The target is Bgt-50835, a protein from the powdery mildew fungus Blumeria graminis. The site considered here is a surface of beta strands, bordered by loops and a stretch of helix.

Target sequence: MKLFSISGATTLFYILAPVTAMSDVKYPGLLRVPNPNSYFEFLCPSFITYNKPTLMDKIQMIRRVAGNPQMRDYHPKAFDFHQFNIPGEQLYYPLSAAGAMQDYLVFNTDYVIAGVVTRSILANSEEDYAPCDIIV

Starting sequence of the 74-residue minibinder: MKTKYKFELQLFDDGGVRVILLESSKGKVTKSPTGENNGKLIRREKVTIEAKSEEELRKKLRKEIKKARKELRQ

Predicted complex (target, then binder):
Amino acid sequence: MKLFSISGATTLFYILAPVTAMSDVKYPGLLRVPNPNSYFEFLCPSFITYNKPTLMDKIQMIRRVAGNPQMRDYHPKAFDFHQFNIPGEQLYYPLSAAGAMQDYLVFNTDYVIAGVVTRSILANSEEDYAPCDIIV
Amino acid sequence: MKTKYKFELQLFDDGGVRVILLESSKGKVTKSPTGENNGKLIRREKVTIEAKSEEELRKKLRKEIKKARKELRQ
């Protein structure tokens, strides 16, 4: 697996969310997260699936990237689009892409997985981040 | 008005199920991207789903994935 895939880097450049951290934001209906001690799998709108073992391997790679200052351009960025029911700041990192859709892994600063979201571009050129379905 | 979809479910030794869209009665199917899965492929199944909306399709597909995973554990 390439740590610096062009697909991942290109996806990172599509992130238009502000860098400013949200200090007190309330969202109606916080998104449900999987139990970290149980098996889980996600099904995305492109029919791509991501199971727990695969996502845990991705988390280990992300930890190594985030711990390397020479890889700053590839560090996880703040996730500001949906509020998952998980404590702490939420970060996101690219997974696979399917045409105009790009999947992202969402996790907190303790590297606990919150979910997977799919980014798509709407007809008005705005970004939409939709959560993928949990299959437990 | 229902659309007919044919999927291949790929079952992996870690319990993962990858989904590939093979056919759709709505029109030509472009190649589906493969999901990320680090396990070994141990079984392939084909399922046909009829659905009148994408929401219904994903609901039925989730049920098929859970069924396939349960059968693998037996």

At the outset, the binder's second strand forms backbone hydrogen bonds with target Tyr39, Glu41 and Thr49. Its helix covers the target's hydrophobic Leu43, Phe47 and Ile135 and makes salt bridges to target Glu41 and Asp133.

All structures and effects on binding described here are computed, not measured, and reflect a model's assessment of the interface. Each mutant is made from, and compared with, the best design so far, called the template.

## Mutant 1: E54N/L57V

Both substitutions lie in the binder's helix, where Glu54 has no steady target contact and Leu57 rests against target Phe47. The pair is expected to enhance affinity greatly, and this mutant becomes the template.

Asn54 hydrogen-bonds to the backbone of target Pro45 and lies against Pro45 and Phe47, while Val57 keeps the Phe47 contact. Binder Arg58 now settles against target Leu43, Pro45 and Asp133, although binder Asp14, Val19 and Leu21 lose some packing. The shorter side chains may let the helix sit closer, but neither can be credited alone.

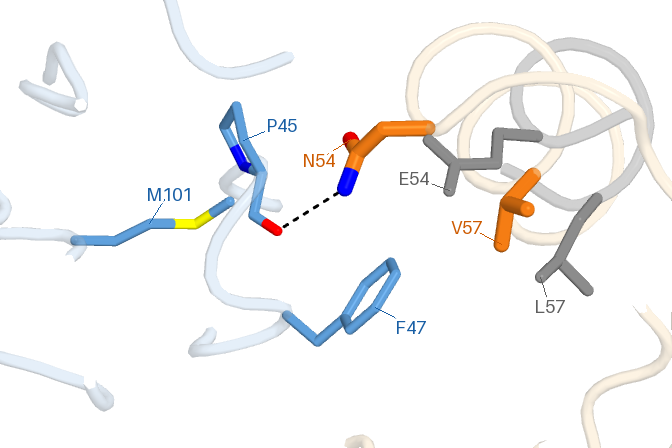
E54N/L57V beside target Pro45, Phe47 and Met101, with old side chains in gray, new ones in orange and target residues in blue. Only one of the repeated predictions is pictured each time, with dashes for its possible hydrogen bonds; only those that persist from model to model count as bonds in the text.

## Mutant 2: D14G/R58Y

Binder Asp14, in a loop, only grazes target Tyr39 and Asn51. Binder Arg58 lies across target Leu43, Pro45 and Phe47 and forms a salt bridge with Asp133. The change is predicted to be severely damaging, leaving no reliable binding pose. A likely cause is that tyrosine cannot reproduce arginine's flexible stem and charged tip, though glycine may also loosen the loop.

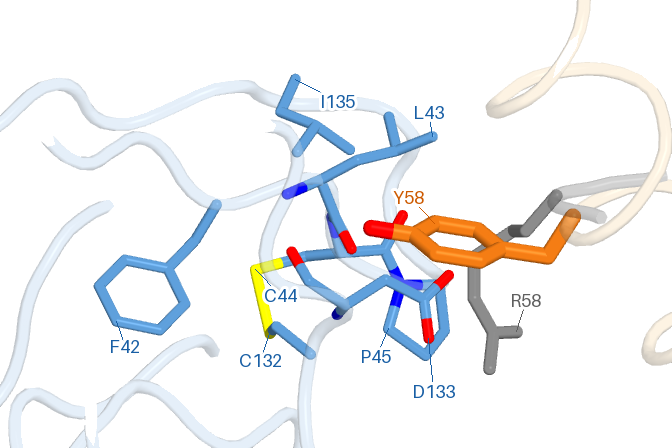
R58Y, overlaid on the template's pose, near target Leu43, Pro45 and Asp133.

## Mutant 3: G15Y/L21P

In the binder's second strand, Gly15 lightly touches target Tyr39 and Glu41, and Leu21 has no stable partner. The modelled interaction gets weaker. Tyr15 gains packing and a backbone hydrogen bond with target Tyr39, and Pro21 meets target Phe47, so the contacts do not explain the loss. Proline, which lacks a backbone NH, may disturb the strand.

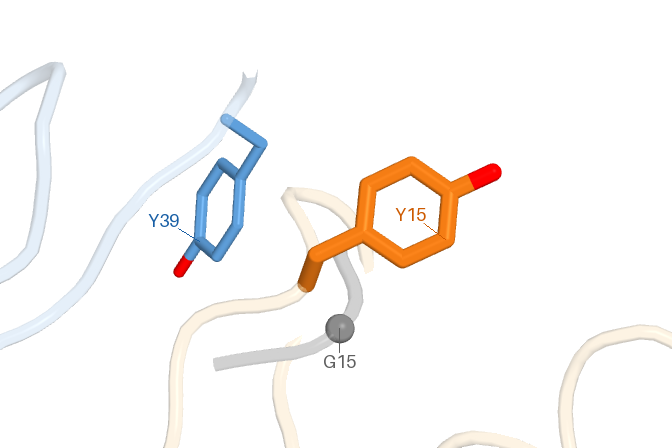
G15Y next to target Tyr39.

## Mutant 4: G15Y/S32N/N38K

Binder Gly15, at the fringe of target Tyr39, changes along with Ser32 and Asn38, two loop residues without lasting target contacts. This mutant is expected to be a weaker binder. Tyr15 makes a backbone hydrogen bond to target Tyr39, Asn32 bonds to the backbone of target Ser46 and touches Phe47, and Lys38 pairs with target Asp57. These gains leave the decline unexplained, although exposed polar contacts often do little more than replace bonds to water.

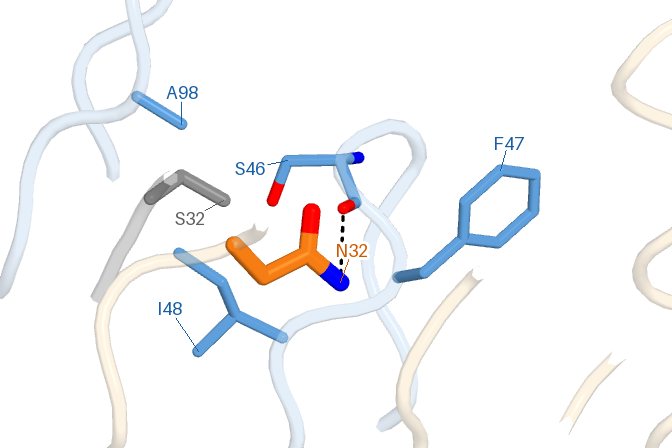
S32N near target Ser46, Phe47 and Ile48.

## Mutant 5: F7W/G16M/R58L

Phe7, in the binder's first strand, contacts target Phe47. Binder Gly16 brushes target Tyr39 and Glu41, and binder Arg58 pairs with target Asp133. The substitutions are expected to reduce affinity sharply, and the binder cannot be placed with confidence. Leucine cannot form the salt bridge, and the two larger side chains may crowd the interface.

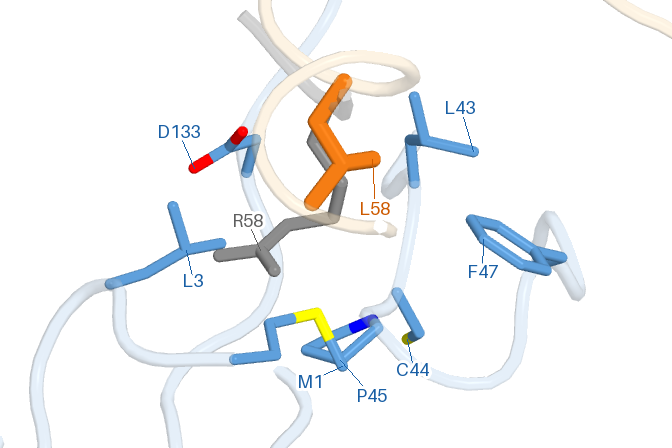
R58L with target Leu43, Pro45, Phe47 and Asp133.

## Mutant 6: V17G/L61D

The backbone of binder Val17 hydrogen-bonds to target Glu41 and Thr49, while Leu61 in the binder's helix covers target Leu43 and Phe47. The modelled interaction becomes far weaker, with no dependable pose. Aspartate would put a charge against a hydrophobic patch, and glycine probably makes the strand less stable.

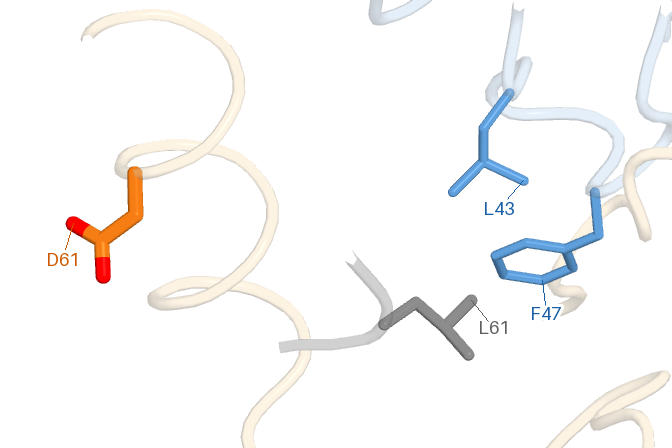
L61D, placed on the template's pose, facing target Leu43 and Phe47.

## Mutant 7: G15Y/S25D/L72Y

Of these binder residues, only Gly15 reaches the target, skimming Tyr39 and Glu41. Ser25 is in a loop and Leu72 is near the helix end. The combination is predicted to be tolerated, with no clear gain, and is not carried forward.

Tyr15 leans on target Tyr39 and binder Lys66 picks up target Ile135, while Asp25 and Tyr72 stay out of contact. This suggests that Tyr15 alone does not account for the losses in mutants 3 and 4.

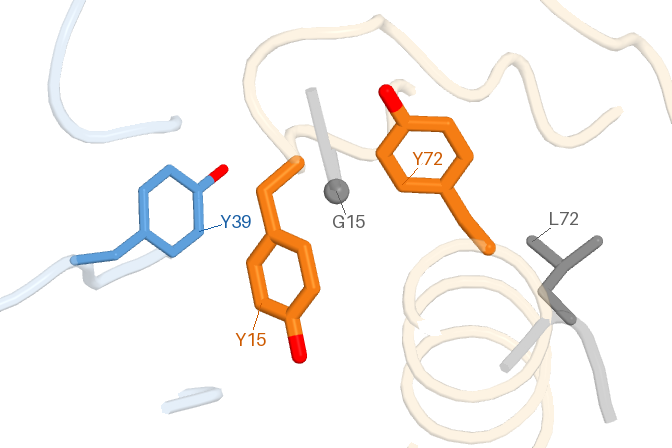
G15Y/L72Y shown with target Tyr39.

## Mutant 8: N54Q/V57L

Binder Asn54 bonds to the backbone of target Pro45, and both it and Val57 touch target Phe47. Lengthening each by one carbon is predicted to be highly damaging. Leu57 still meets Phe47, but Gln54 loses the hydrogen bond and scarcely reaches the ring. Binder Arg58 loses its packing with target Leu43 and Asp133, though binder Val19 regains Phe47. This near reversal of mutant 1 supports the idea that short side chains help seat the helix.

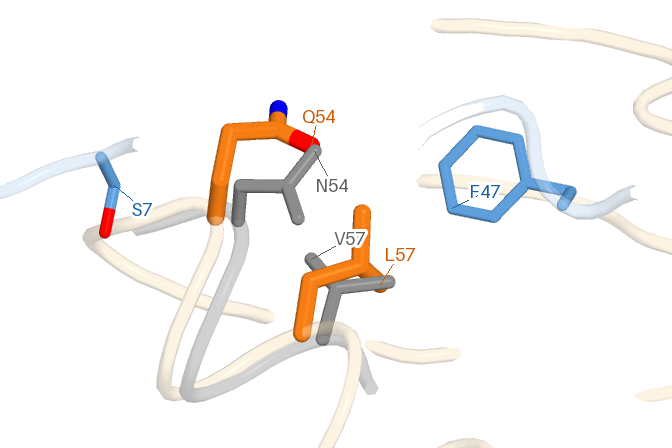
N54Q/V57L near target Ser7 and Phe47, with the template laid onto the mutant's pose.

## Mutant 9: L21V/E36F/R58F

In the binder, Leu21 has no steady contact, loop residue Glu36 touches target Thr54, and Arg58 spans target Leu43, Pro45, Phe47 and Asp133. A much weaker binder is expected, and no convincing complex emerges. As in mutant 2, a ring is probably a poor substitute for arginine, although the other substitutions may contribute.

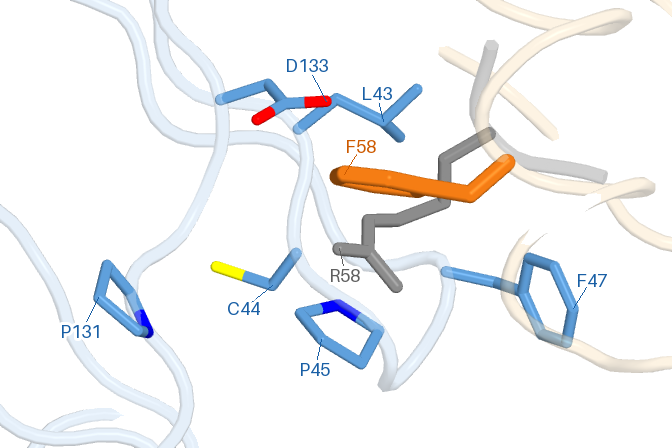
R58F among target Leu43, Pro45, Phe47 and Asp133.

## Mutant 10: F7L/V57R/L61K

Binder Phe7, Val57 and Leu61 all gather around target Phe47, with Leu61 also reaching target Leu43. Replacing them is expected to reduce affinity drastically. The pose is uncertain, plausibly because two long, charged side chains now occupy a hydrophobic cluster.

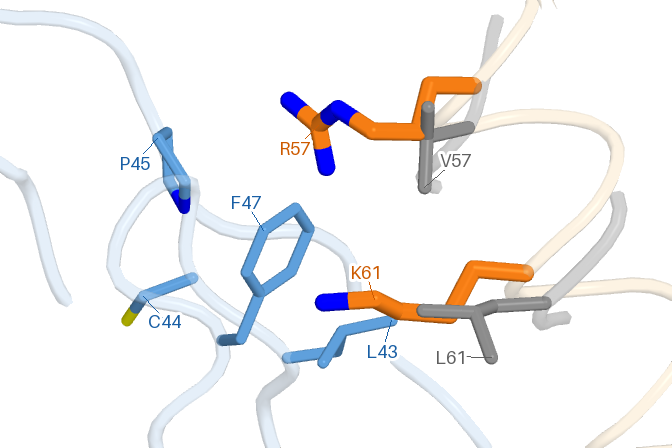
V57R/L61K, superimposed on the template's pose, by target Leu43, Pro45 and Phe47.

## Mutant 11: L61I/R69L

Binder Leu61 sits on target Leu43 and Phe47. Farther along the helix, Arg69 forms a salt bridge with target Glu41 and a hydrogen bond to the backbone of target Ile135. The modelled interaction gets much weaker, and the binder finds no clear placement. Leucine's side chain can make neither polar bond, and beta-branched isoleucine may fit poorly, but the two effects cannot be separated.

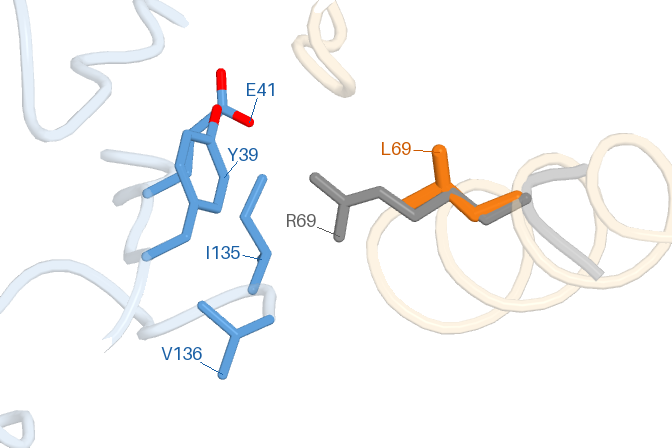
R69L, set on the template's pose, near target Glu41, Ile135 and Val136.

## Mutant 12: L21M/N54H/R62K

Binder Leu21 makes no regular contact, and binder Asn54 bonds to target Pro45. Arg62, in the binder's helix, lies against target Ile135 and pairs with Asp133. This set is predicted to be very damaging.

Met21 reaches target Phe47, but His54 has no steady contact, and Lys62 keeps the packing without the salt bridge. Binder Arg58 again loses packing with target Leu43 and Asp133, hinting that its position depends on Asn54. Conserving a charge evidently need not conserve a salt bridge.

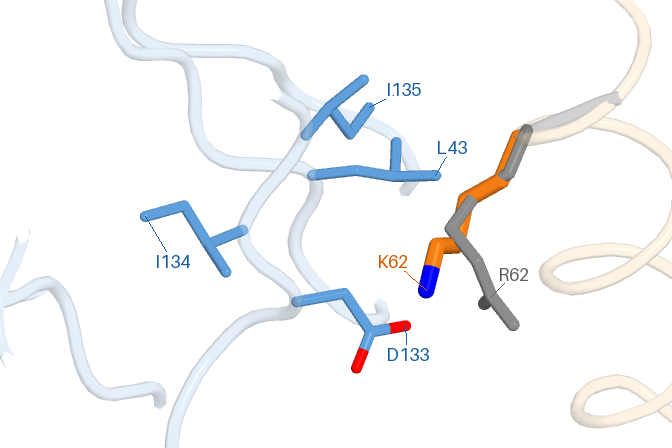
R62K beside target Asp133 and Ile135, with the template laid onto the mutant's pose.

## Mutant 13: E36A/R58H/R69K

Binder Glu36 touches target Thr54, while binder Arg58 and Arg69 pair with target Asp133 and Glu41, respectively. Affinity is expected to fall steeply, and no trustworthy pose remains. Histidine is short and mostly neutral, and lysine offers fewer hydrogen bonds than arginine, so both pairings may suffer.

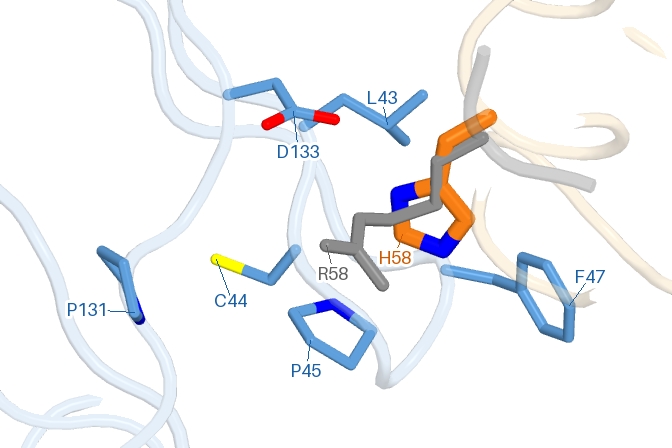
R58H near target Leu43, Pro45, Phe47 and Asp133.

## Mutant 14: V17T/V19G/R69M

In the binder's second strand, Val17 makes backbone bonds to target Glu41 and Thr49, and Val19 grazes target Leu43, Phe47 and Thr49. Binder Arg69 also engages Glu41. The mutant is expected to be a far weaker binder, with no well-defined pose. Threonine generally suits strands, so the flexible glycine and the lost charge are the likelier causes.

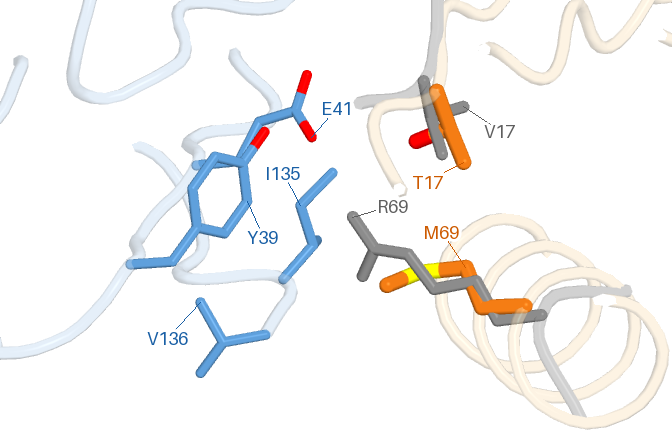
V17T/R69M, overlaid on the template's pose, with target Tyr39, Glu41 and Ile135.

## Mutant 15: G16A/E36M/R58I

Binder Gly16 lightly meets target Tyr39 and Glu41, binder Glu36 rests on target Thr54, and binder Arg58 bridges to target Asp133. The prediction is again severe damage, and the binding mode is unresolved. Like leucine in mutant 5, isoleucine offers hydrophobic surface without reach or charge, which may be insufficient here.

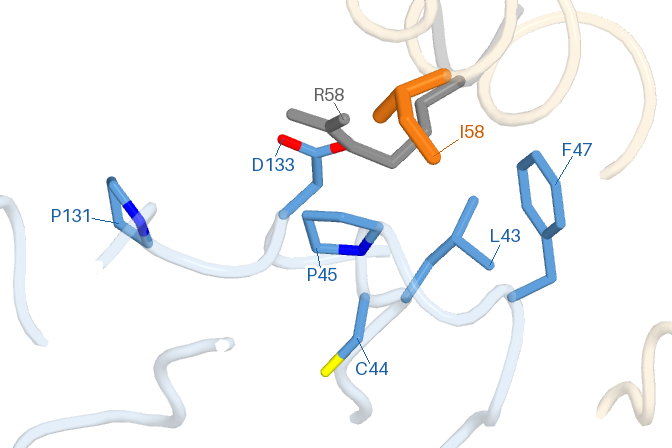
R58I, placed on the template's pose, beside target Leu43, Pro45 and Asp133.

## Mutant 16: F7N/R62W/R69H

Binder Phe7 contacts target Phe47, while binder Arg62 and Arg69 form salt bridges with target Asp133 and Glu41. The modelled interaction weakens greatly, yielding no reliable complex. Removing an aromatic contact and two charge pairs together probably explains this, though their shares are unknown.

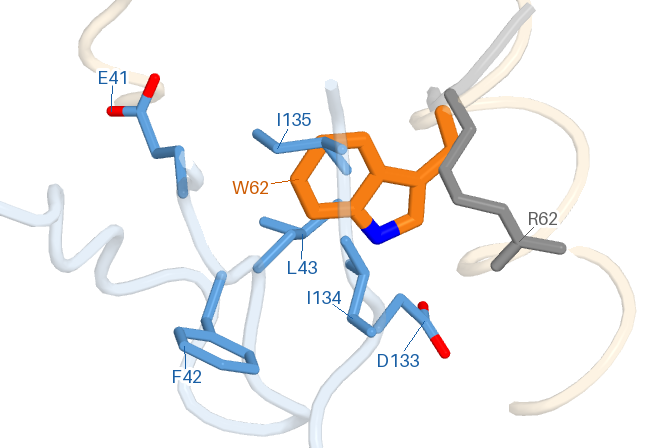
R62W, set on the template's pose, near target Leu43, Asp133 and Ile135.

## Mutant 17: G16N/V19H

These binder strand residues touch the target only lightly, Gly16 at Tyr39 and Glu41, and Val19 at Leu43, Phe47 and Thr49. The pair is expected to reduce affinity greatly, and the pose becomes uncertain. Larger polar side chains may obstruct the close approach that backbone hydrogen bonds require.

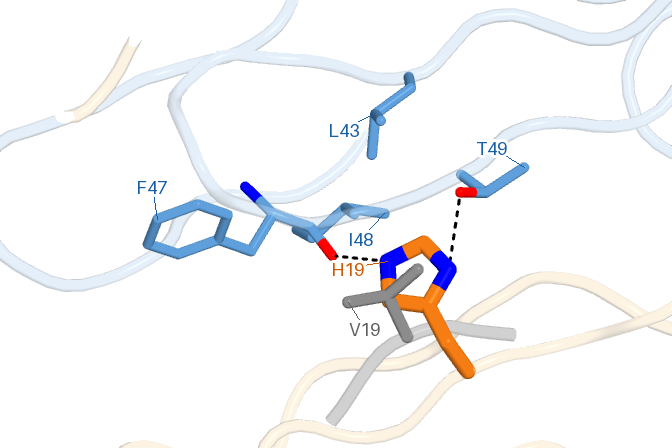
V19H facing target Leu43, Phe47 and Thr49.

## Mutant 18: F12L/R18D/K52A

Binder Phe12, in the first strand, and Lys52, in a loop, have no steady target contacts. Arg18, in the second strand, just reaches target Thr49. The combination is predicted to be advantageous and becomes the template.

The new residues touch the target no more than the old ones, but binder Glu36 now nestles against target Ile48, Tyr50 and Ser96. The benefit may be indirect, through the binder's shape or reduced positive charge, and cannot be assigned to one substitution.

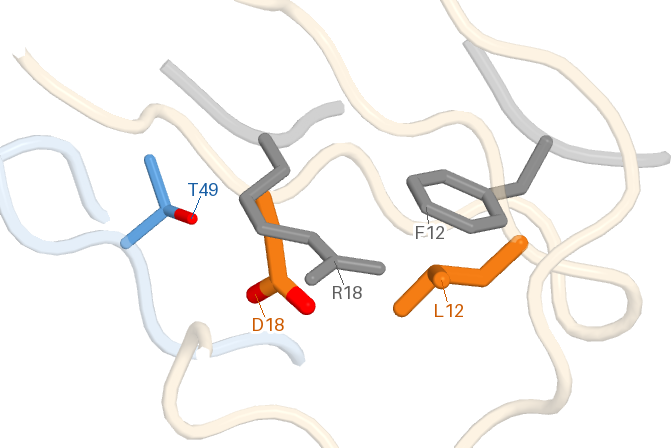
F12L/R18D shown with target Thr49.

## The resulting design

The best design is mutant 18, which carries F12L/R18D/K52A/E54N/L57V and is expected to be a much stronger binder than the starting protein. In its confidently modelled interface, binder Asn37 also hydrogen-bonds to target Thr49, Asn51 and Thr54, and binder Asn38 to target Thr54 and Asp57.

Final sequence: MKTKYKFELQLLDDGGVDVILLESSKGKVTKSPTGENNGKLIRREKVTIEAASNEEVRKKLRKEIKKARKELRQ

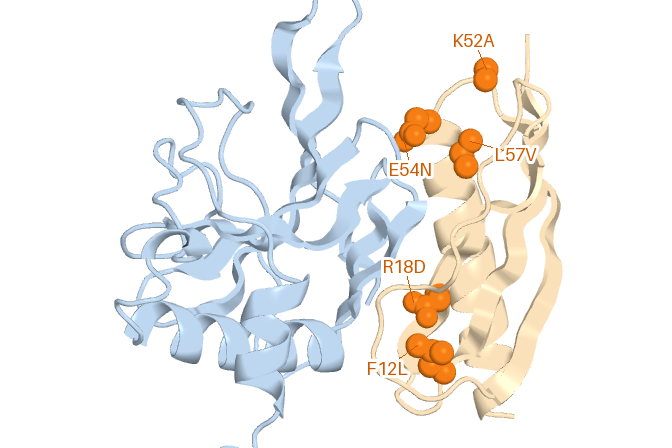
The final complex, with the target in pale blue, the binder in pale orange and the substituted side chains as orange spheres.

The predictions favor a binder that surrounds target Phe47 and Leu43 with hydrophobic side chains, here Phe7, Val57 and Leu61. They prefer the compact binder pair Asn54 and Val57, with the asparagine bonding to the backbone of target Pro45. They also favor keeping binder Arg58 and Arg62 for target Asp133, binder Ile65 against target Ile135, and binder Arg69 near the target's C-terminal backbone. Binder residues 15 to 17 supply backbone hydrogen bonds, and residues 36 to 38 add a polar loop contact.

Because every mutant combines substitutions, advice on single positions remains an inference. With that limit, the predictions argue against charges in the hydrophobic cluster, larger residues at binder position 54, and replacement of the three interface arginines. They also disfavor new prolines or glycines in the binder's second strand and added bulk at its Gly16.